Antibody replacements at the surface of a ParE-like toxin

An arginine stands at the first turn of a helix, just past the end of a strand, in the target considered here: a ParE-like toxin domain protein of a type II bacterial toxin-antitoxin system. The binder is an antibody Fv of 223 residues, made of a heavy (VH) and a light (VL) variable domain. All structures and outcomes below come from computation rather than experiment.

Target sequence: MSEEQNEKKIEVYQTRRFAKALDKLSEALQAIVEDEIDTIVANPTIGEQKRGDLSFLRVHKFQLNNRLTLLGYSWVEDKLELYLLSVGPHENFYQQQKQHRKADLTLIG

Starting design: VH: QVQLQQSGAELVRPGTSVKISCKASGYTFTDYDIGWVKQRPGHGLEWIGDIKAENGGTNYNEKFKGKATLTADTSSSTAYMQLSSLTSEDSAVYFCATDGTTLHYWGQGTTLTVSS VL: DIQMTQSSSSFSVSLGDRTTITCKASEDVSRGLAWFQQKPGNAPRLLISGIKYKRTGVPSRFSGSGSGKDYTLSITSLQTEDVATYYCQQYKKLPATFGGGTKLEIK

The predicted pose of the binder on its target:
């Protein structure tokens, strides 16, 4: 009996703004962010789920070059889909997510 | 809804110059670089260079230095590429795209035909 | 300049089959690797950047992998709308450079 029927694959997507933010970082800093993505993929509920207008958003906090950095994502558990939405410093982070709310909800479905 | 609208097809003679426009909408023009790409049958895609809309700063592929000149007009949200001293080797489709080298959104392309 | 090589210029694949497209860089491009899809008469469309991170809206059957100099785009169940030419691109070093393209056809 082969028991690989528990092999569930999480699909990881990124928005243009996430891709652009990641691509602006040095290779060393990109590697750190990718490690944090792996942490999220291993445990998609690790980020704090936000409330109200941003209830689709989870935020994972980490240090990047000694600066507090926020990774915004959505986890759609019933579809096993993870959407990387944004990454950046704390300043104006939530205002920017509110600005993108409608577009992000359309993508996530 | 990022959109890049390019100027229409051009049919020109060798030795002349042409200026292709790329009008951006759906985002703040000064926030992102504009990249330019050449496509010829049998030669695939070639990155020409990019321009920072904010300050006009450019990077050129050395192959296109002296051939292409990139400019941007923030008041009209339009990037331009001028191609000079045209030869048949310049006949191609030319694309503009957002984000410099990563090319997230593309214009529809402008066909240039250089014919003697 | 970093040279990008796609060794197969075209091949035919049956609907529903798995297909892989390969891309070899002349030097390590780290995470600066993207895949584009282009259908006749259209501009290229970005599918994947950073080797494996799909743009939103790209079907789940597409995936990217690789490291160092060797990279792969995989389509697990080919559909009619996947008929296109696929290009890899490195953007680690200027000038950004593309592979020669691989055209997929349905047999």
């Amino acid at each position: 009996m082969s028991e690989e029927q528990n092999e569930k694959k999480i699909e990881v997507y990124q928005t243009r703004r996430f891709a652009k933010a990641l691509d602006k970082l040095s290779e060393a800093l990109q590697a750190i962010v990718e490690d944090e993505i792996d942490t999220i993929v291993a445990n998609p509920t690790i980020g704090e789920q936000k409330r109200g207008d941003l209830s689709f958003l989870r935020v994972h906090k980490f240090q990047l070059n000694n600066r507090l950095t926020l990774l915004g994502y959505s986890w759609v558990e019933d579809k096993l889909e993870l959407y990387l939405l944004s990454v950046g410093p704390h300043e104006n982070f939530y205002q920017q997510q509110k600005q993108h709310r409608k577009a992000d909800l359309t993508l996530i479905g | 809804q990022v959109q890049l609208q390019q100027s229409g097809a051009e049919l020109v003679r060798p030795g002349t110059s042409v200026k292709i426009s790329c009008k951006a909408s759906g985002y703040t023009f000064t926030d992102y670089d504009i990249g330019w790409v050449k496509q010829r049958p049998g030669h695939g895609l070639e990155w020409i260079g990019d321009i920072k809309a904010e300050n006009g700063g450019t990077n050129y592929n050395e192959k296109f230095k002296g051939k292409a000149t990139l400019t941007a007009d923030t008041s009209s949200s339009t990037a331009y590429m001028q191609l000079s001293s045209l030869t048949s080797e310049d006949s191609a489709v030319y694309f503009c795209a957002t984000d410099g080298t990563t090319l997230h959104y593309w214009g529809q392309g402008t066909t240039l035909t250089v014919s003697s | 300049d970093i040279q990008m090589t796609q060794s197969s210029s075209s091949f035919s694949v049956s609907l529903g089959d798995r297909t892989t497209i390969t891309c070899k860089a002349s030097e390590d491009v780290s995470r600066g690797l993207a895949w584009f899809q282009q259908k006749p008469g259209n501009a290229p469309r970005l599918l994947i950047s950073g080797i494996k991170y799909k743009r939103t809206g790209v079907p789940s059957r597409f995936s990217g992998s690789g490291s160092g100099k060797d990279y792969t785009l995989s389509i697990t169940s080919l559909q009619t709308e996947d008929v296109a030419t696929y290009y890899c691109q490195q953007y680690k070093k200027l000038p950004a450079t593309f592979g020669g393209g691989t055209k997929l056809e349905i047999k």

Numbering runs sequentially along each chain and follows no antibody scheme. Binder residues carry the prefix VH or VL, and residues without a prefix belong to the target.

In the starting design, VH lies against the helix bearing that arginine, Arg16, together with Lys20 and Asp23. VL reaches Asp23, the acidic Glu27 and Glu34 beyond it, and the strand from Glu11 to Gln14. Each candidate is made from the template, the best design so far, and compared with it. The starting design is the first template.

1. The first candidate carries VH D99E in CDR-H3, where the aspartate rests against Lys20 and forms a salt bridge with it. The replacement is expected to reduce affinity greatly, and it is not kept. The model finds no reliable placement for the complex, so new contacts cannot be described. Glutamate preserves the charge but adds a methylene group, which suggests that the reach of the carboxylate matters here.

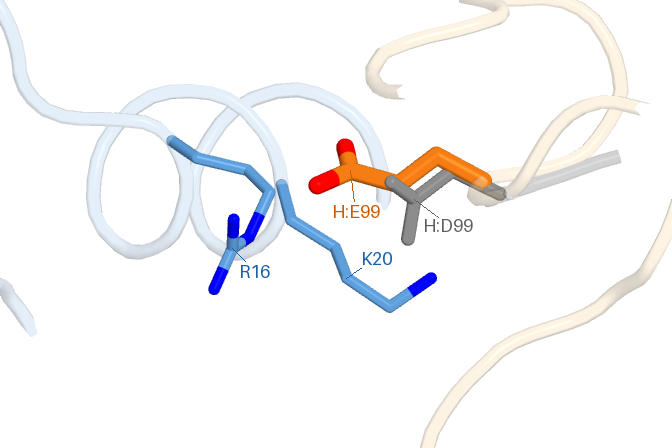
VH D99E, overlaid on the template's pose, is shown with target Arg16 and Lys20, with the old side chain in gray, the new one in orange and the target's residues in blue. Only one of the repeated predictions is pictured each time, with dashes for its possible hydrogen bonds; only those that persist from model to model count as bonds in the text.

2. This candidate combines VH Y32Q and VL Y53T. In CDR-H1, VH Tyr32 lies against Lys20. In CDR-L2, VL Tyr53 contacts Val12, Gln14, Glu34, Ile37 and Leu84, and has a backbone hydrogen bond with Gln14. Binding is predicted to be much weaker, and the template stands. The docking becomes uncertain. Both replacements trade a broad aromatic ring for a smaller polar group, plausibly costing contact surface, but their effects cannot be separated.

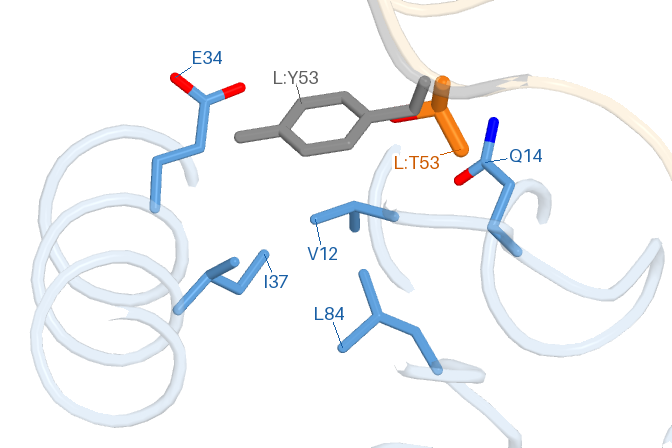
VL Y53T, overlaid on the template's pose, is shown with target Val12, Gln14, Glu34, Ile37 and Leu84.

3. VL Y53F alters the same tyrosine alone, in its partly hydrophobic niche between the target's strands and helix. By the model, this candidate is far less likely to bind, and it is set aside. No dependable arrangement of the complex emerges. Because phenylalanine differs only in lacking the hydroxyl, the inference is that this polar tip matters in addition to the ring.

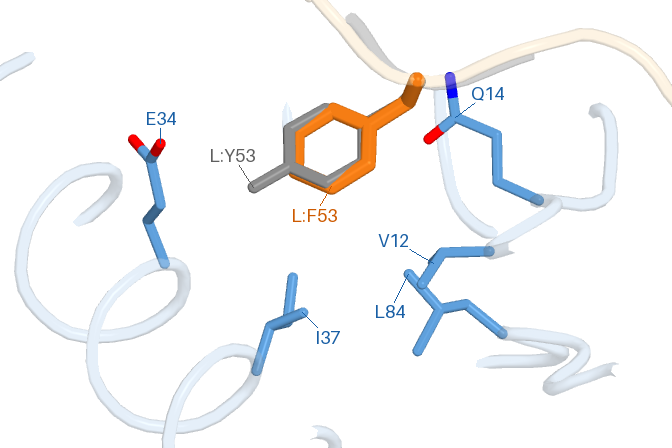
VL Y53F is shown with target Val12, Gln14, Glu34, Ile37 and Leu84.

4. Next comes VH Y32L, at the tyrosine that adjoins Lys20. A large loss of affinity is expected, so the tyrosine stays. The model cannot settle on a position for the antibody. A flat aromatic ring can lie along a lysine side chain and attract its positive charge, and branched, aliphatic leucine may be a poor substitute in this pose.

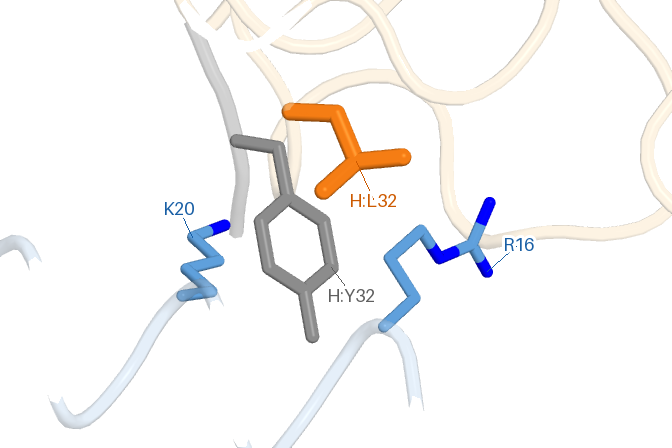
VH Y32L is shown with target Arg16 and Lys20.

5. Here VL Y53H is paired with VL Y91Q. VL Tyr53 occupies the niche beside Gln14 and Ile37, while VL Tyr91, in CDR-L3, touches Asp23 and hydrogen bonds to it. The candidate is predicted to bind far more weakly and is dropped. Its orientation is unresolved. Histidine and glutamine can both form hydrogen bonds, but may lack the reach and surface of tyrosine. Neither replacement can be blamed individually.

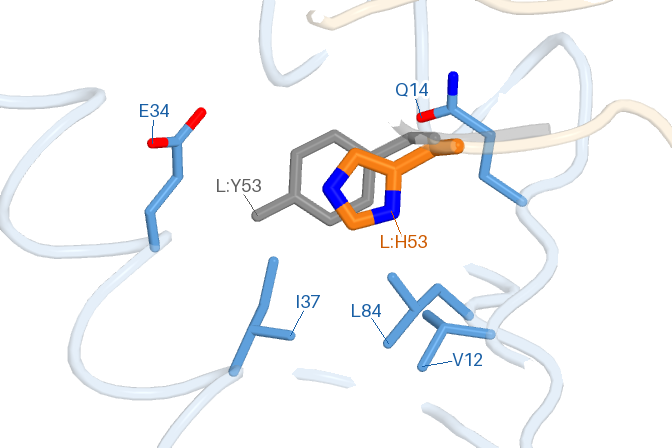
VL Y53H, overlaid on the template's pose, is shown with target Val12, Gln14, Glu34, Ile37 and Leu84.

6. VL G50N and VL R55Q both fall in CDR-L2. The glycine has no consistent target contact, and the arginine only grazes Tyr13, Gln14 and Arg16. Together the replacements are expected to enhance affinity, and this candidate becomes the template. VL Asn50 lightly touches Gln14, Ala19 and Leu22, while VL Gln55 brushes Tyr13 and Gln14. Contacts this faint explain little. Removing a positive charge near Arg16 may relieve repulsion, and asparagine may fill an empty space, but the credit belongs to the pair.

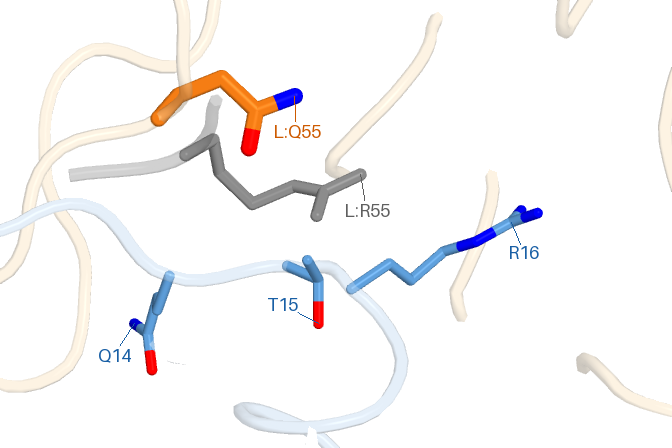
VL R55Q is shown with target Gln14, Thr15 and Arg16.

7. VH T101D places an acid in CDR-H3, at a threonine that makes no persistent contact with the target. This candidate is much less likely to bind, according to the model, and is not retained. The aspartate finds no steady partner either, so the contacts do not account for the result. An effect on the shape of the loop is possible.

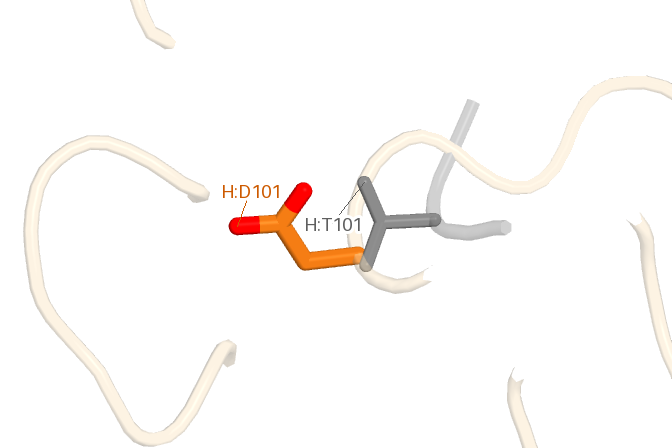
VH T101D is shown with no target residue close enough to be drawn.

8. The next candidate joins VH D31Q with VL Y91I. In the current template, VH Asp31 has only a glancing contact with Lys20, as does VL Tyr91 with Asp23. Predicted affinity falls sharply, and both replacements are discarded. The complex has no well-defined geometry. One replacement removes a negative charge near a lysine and the other a hydrogen bond donor near an aspartate, so either or both could be responsible.

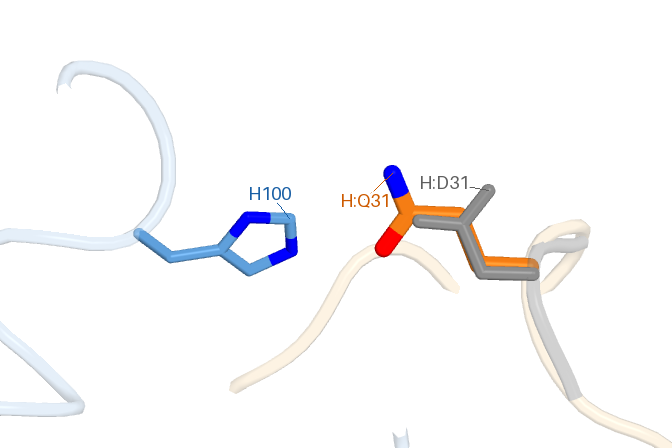
VH D31Q, overlaid on the template's pose, is shown with target His100.

9. VH H104E replaces a CDR-H3 histidine that lies against Arg16. The model predicts much weaker binding, leaving the template unchanged. It offers no trustworthy structure in which to look for a salt bridge. An acid beside an arginine seems attractive on charge alone, but the flat histidine ring may supply a fit against Arg16 that glutamate cannot.

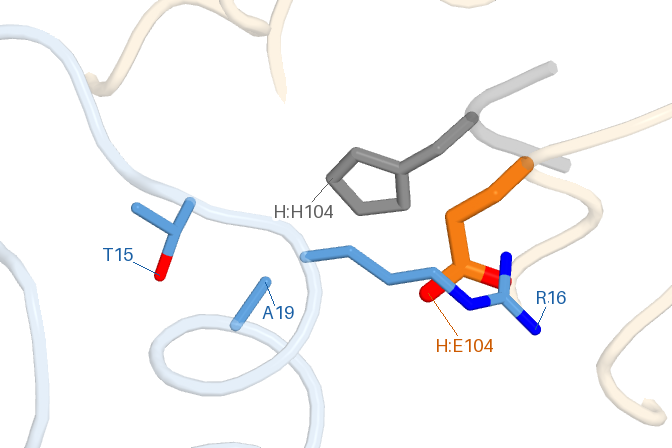
VH H104E is shown with target Thr15, Arg16 and Ala19.

10. VH L103E introduces a glutamate one position earlier, where the leucine has no stable target contact. This replacement is expected to enhance affinity greatly, and it passes into the new template. VH Glu103 itself only skims Arg16 and Leu107, but the interface around it reorganizes. VH Asp99 switches its salt bridge from Lys20 to Arg16, and VH Thr101 gains hydrogen bonds to Arg17, including one between the backbones. VH Tyr32 loses contact with Arg16 and Lys20. The benefit is probably indirect: added negative charge near a basic patch may help CDR-H3 settle into a better position, with no existing contact residue replaced.

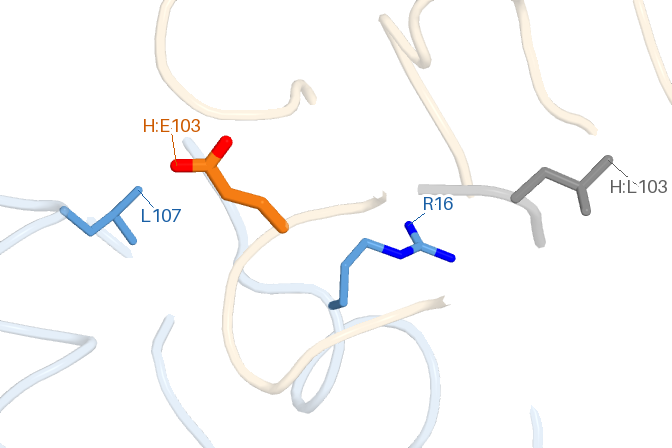
VH L103E, with the old binder overlaid on the new pose, is shown with target Arg16 and Leu107.

11. VL Y53V is made in this template, where the tyrosine contacts Gln14, Glu34 and Ile37 and retains its backbone hydrogen bond with Gln14. By the model, binding becomes far less likely, and the candidate is rejected. The antibody adopts a different pose, in which the valine makes only slight contact with Leu107. A short hydrophobic side chain presumably cannot span the niche, and like phenylalanine it has no hydroxyl.

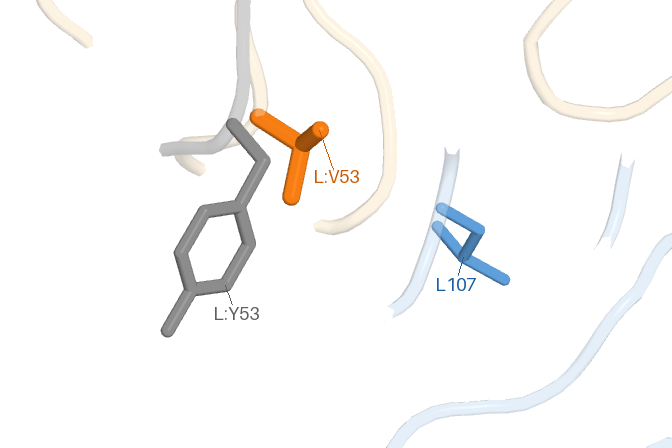
VL Y53V, with the old binder overlaid on the new pose, is shown with target Leu107.

12. VL R31K exchanges one basic residue for another in CDR-L1. The arginine forms salt bridges with Glu27 and Glu34 and lies along Gln30, Ala31 and Glu34. Predicted affinity is essentially unchanged, so the template keeps arginine. Lysine preserves the Glu34 salt bridge and the Gln30 contact but gives up Glu27 and Ala31, while VL Gln55 comes to rest against Arg16. A long, positively charged side chain appears sufficient on this acidic helix face.

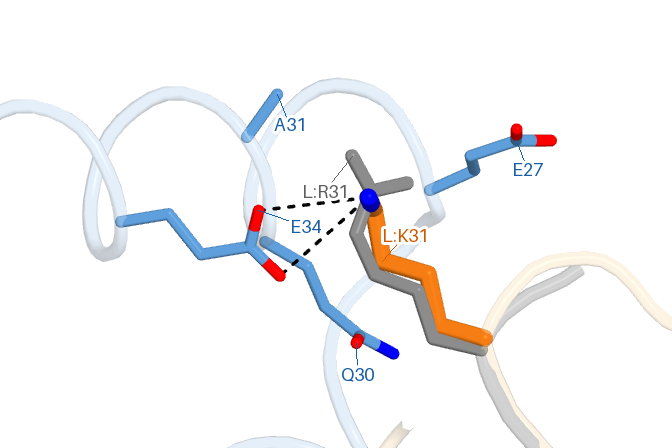
VL R31K is shown with target Glu27, Gln30, Ala31 and Glu34.

13. VL Y53R puts a long, charged side chain in place of the tyrosine that meets Gln14, Glu34 and Ile37. The candidate is predicted to bind much more weakly and is not carried forward. The arginine merely grazes Val12 and forms no salt bridge with Glu34. Elsewhere, VL Arg31 loses its bridge to Glu27, and VL Gln55 its hydrogen bond to Arg16. Length and polarity without the ring seem inadequate, and the tyrosine may help hold neighboring contacts in register.

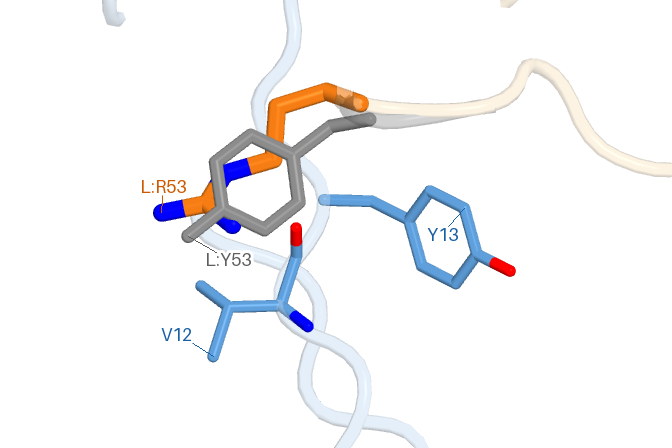
VL Y53R, with the old binder overlaid on the new pose, is shown with target Val12 and Tyr13.

14. VL K54T shortens the adjacent lysine, which forms a salt bridge with Glu11, touches Tyr13 and shares a main-chain hydrogen bond with Gln14. The model rates this candidate about as likely to bind as the template, which is retained. The pose changes, however, and the threonine has no lasting target contact. A different arrangement may compensate for the loss, so the result does not show that lysine is dispensable in the template's pose.

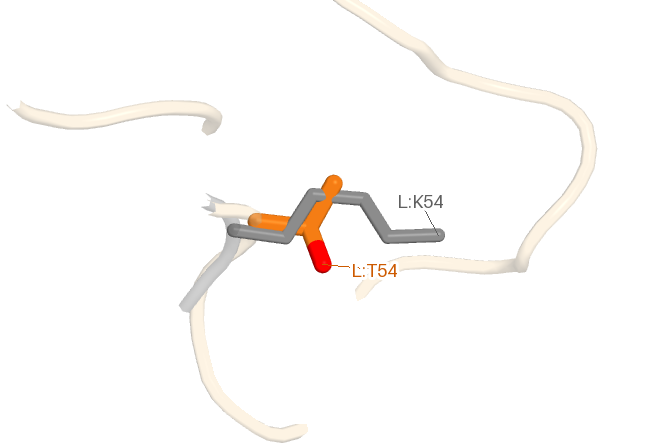
VL K54T, with the old binder overlaid on the new pose, is shown with no target residue close enough to be drawn.

15. VH T101G removes the side chain of a threonine that now hydrogen bonds to Arg17 and His100, besides pairing its backbone with that of Arg17. Affinity is expected to drop steeply, and threonine remains. Glycine keeps only the backbone bond. VH Asp99 regains its salt bridge with Lys20, but VH Thr102 loses contact with Ala103, and VL Asn50 loses a hydrogen bond to Gln14. The missing hydroxyl and a more flexible loop are likely causes. A role in shaping the loop would also fit the earlier result with aspartate.

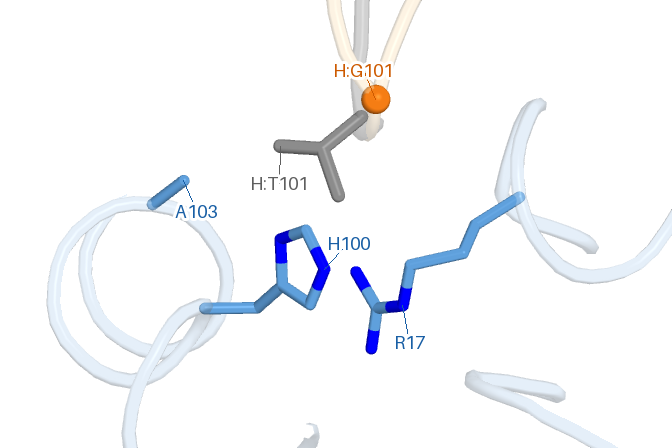
VH T101G is shown with target Arg17, His100 and Ala103.

The best design overall is candidate 10, which carries VL G50N, VL R55Q and VH L103E. It is predicted to bind far more tightly than the starting design, and its interface is modelled with confidence.

Final design: VH: QVQLQQSGAELVRPGTSVKISCKASGYTFTDYDIGWVKQRPGHGLEWIGDIKAENGGTNYNEKFKGKATLTADTSSSTAYMQLSSLTSEDSAVYFCATDGTTEHYWGQGTTLTVSS VL: DIQMTQSSSSFSVSLGDRTTITCKASEDVSRGLAWFQQKPGNAPRLLISNIKYKQTGVPSRFSGSGSGKDYTLSITSLQTEDVATYYCQQYKKLPATFGGGTKLEIK

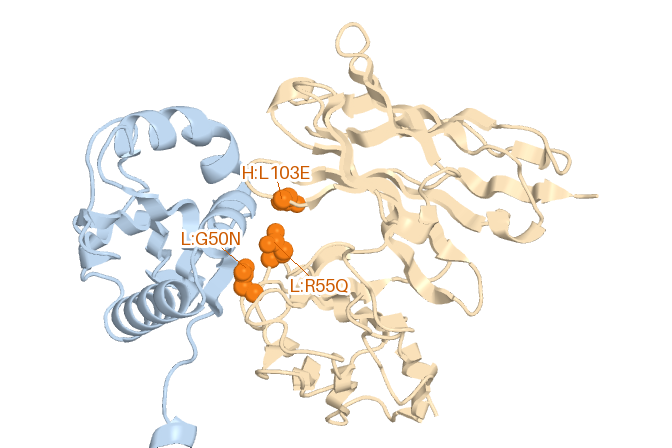
The whole final complex is shown with the target in pale blue, the binder in pale orange and the side chains that differ from the start as orange spheres.

The predictions favor a binder that surrounds Arg16 with acidic and neutral polar groups. VH Asp99 supplies the salt bridge, VH Glu103 adds nearby negative charge, VH His104 and VL Leu46 provide contact surface, and VL Ser49 and VL Gln55 form hydrogen bonds. Beside them, VH Thr101 offers a small hydroxyl-bearing side chain to Arg17 and His100, and VH Thr102 meets Thr15, Ala103 and Leu107.

Toward the strand, the model favors tyrosine at VL 53, whose ring and hydroxyl both appear to matter beside Gln14, Glu34 and Ile37. The acidic helix face suits arginine or lysine at VL 31, with hydrogen bond donors at VL Ser30 for Glu27 and at VL Asn50 and VL Tyr91 for Asp23.

The predictions argue against every tested substitute for VL Tyr53, against aspartate or glycine at VH 101, and against leucine at VH 32, although that was tried only in the starting design. They also disfavor glutamate at VH 99 or VH 104: near Arg16, the favored design depends on where an acid is placed as well as on its charge.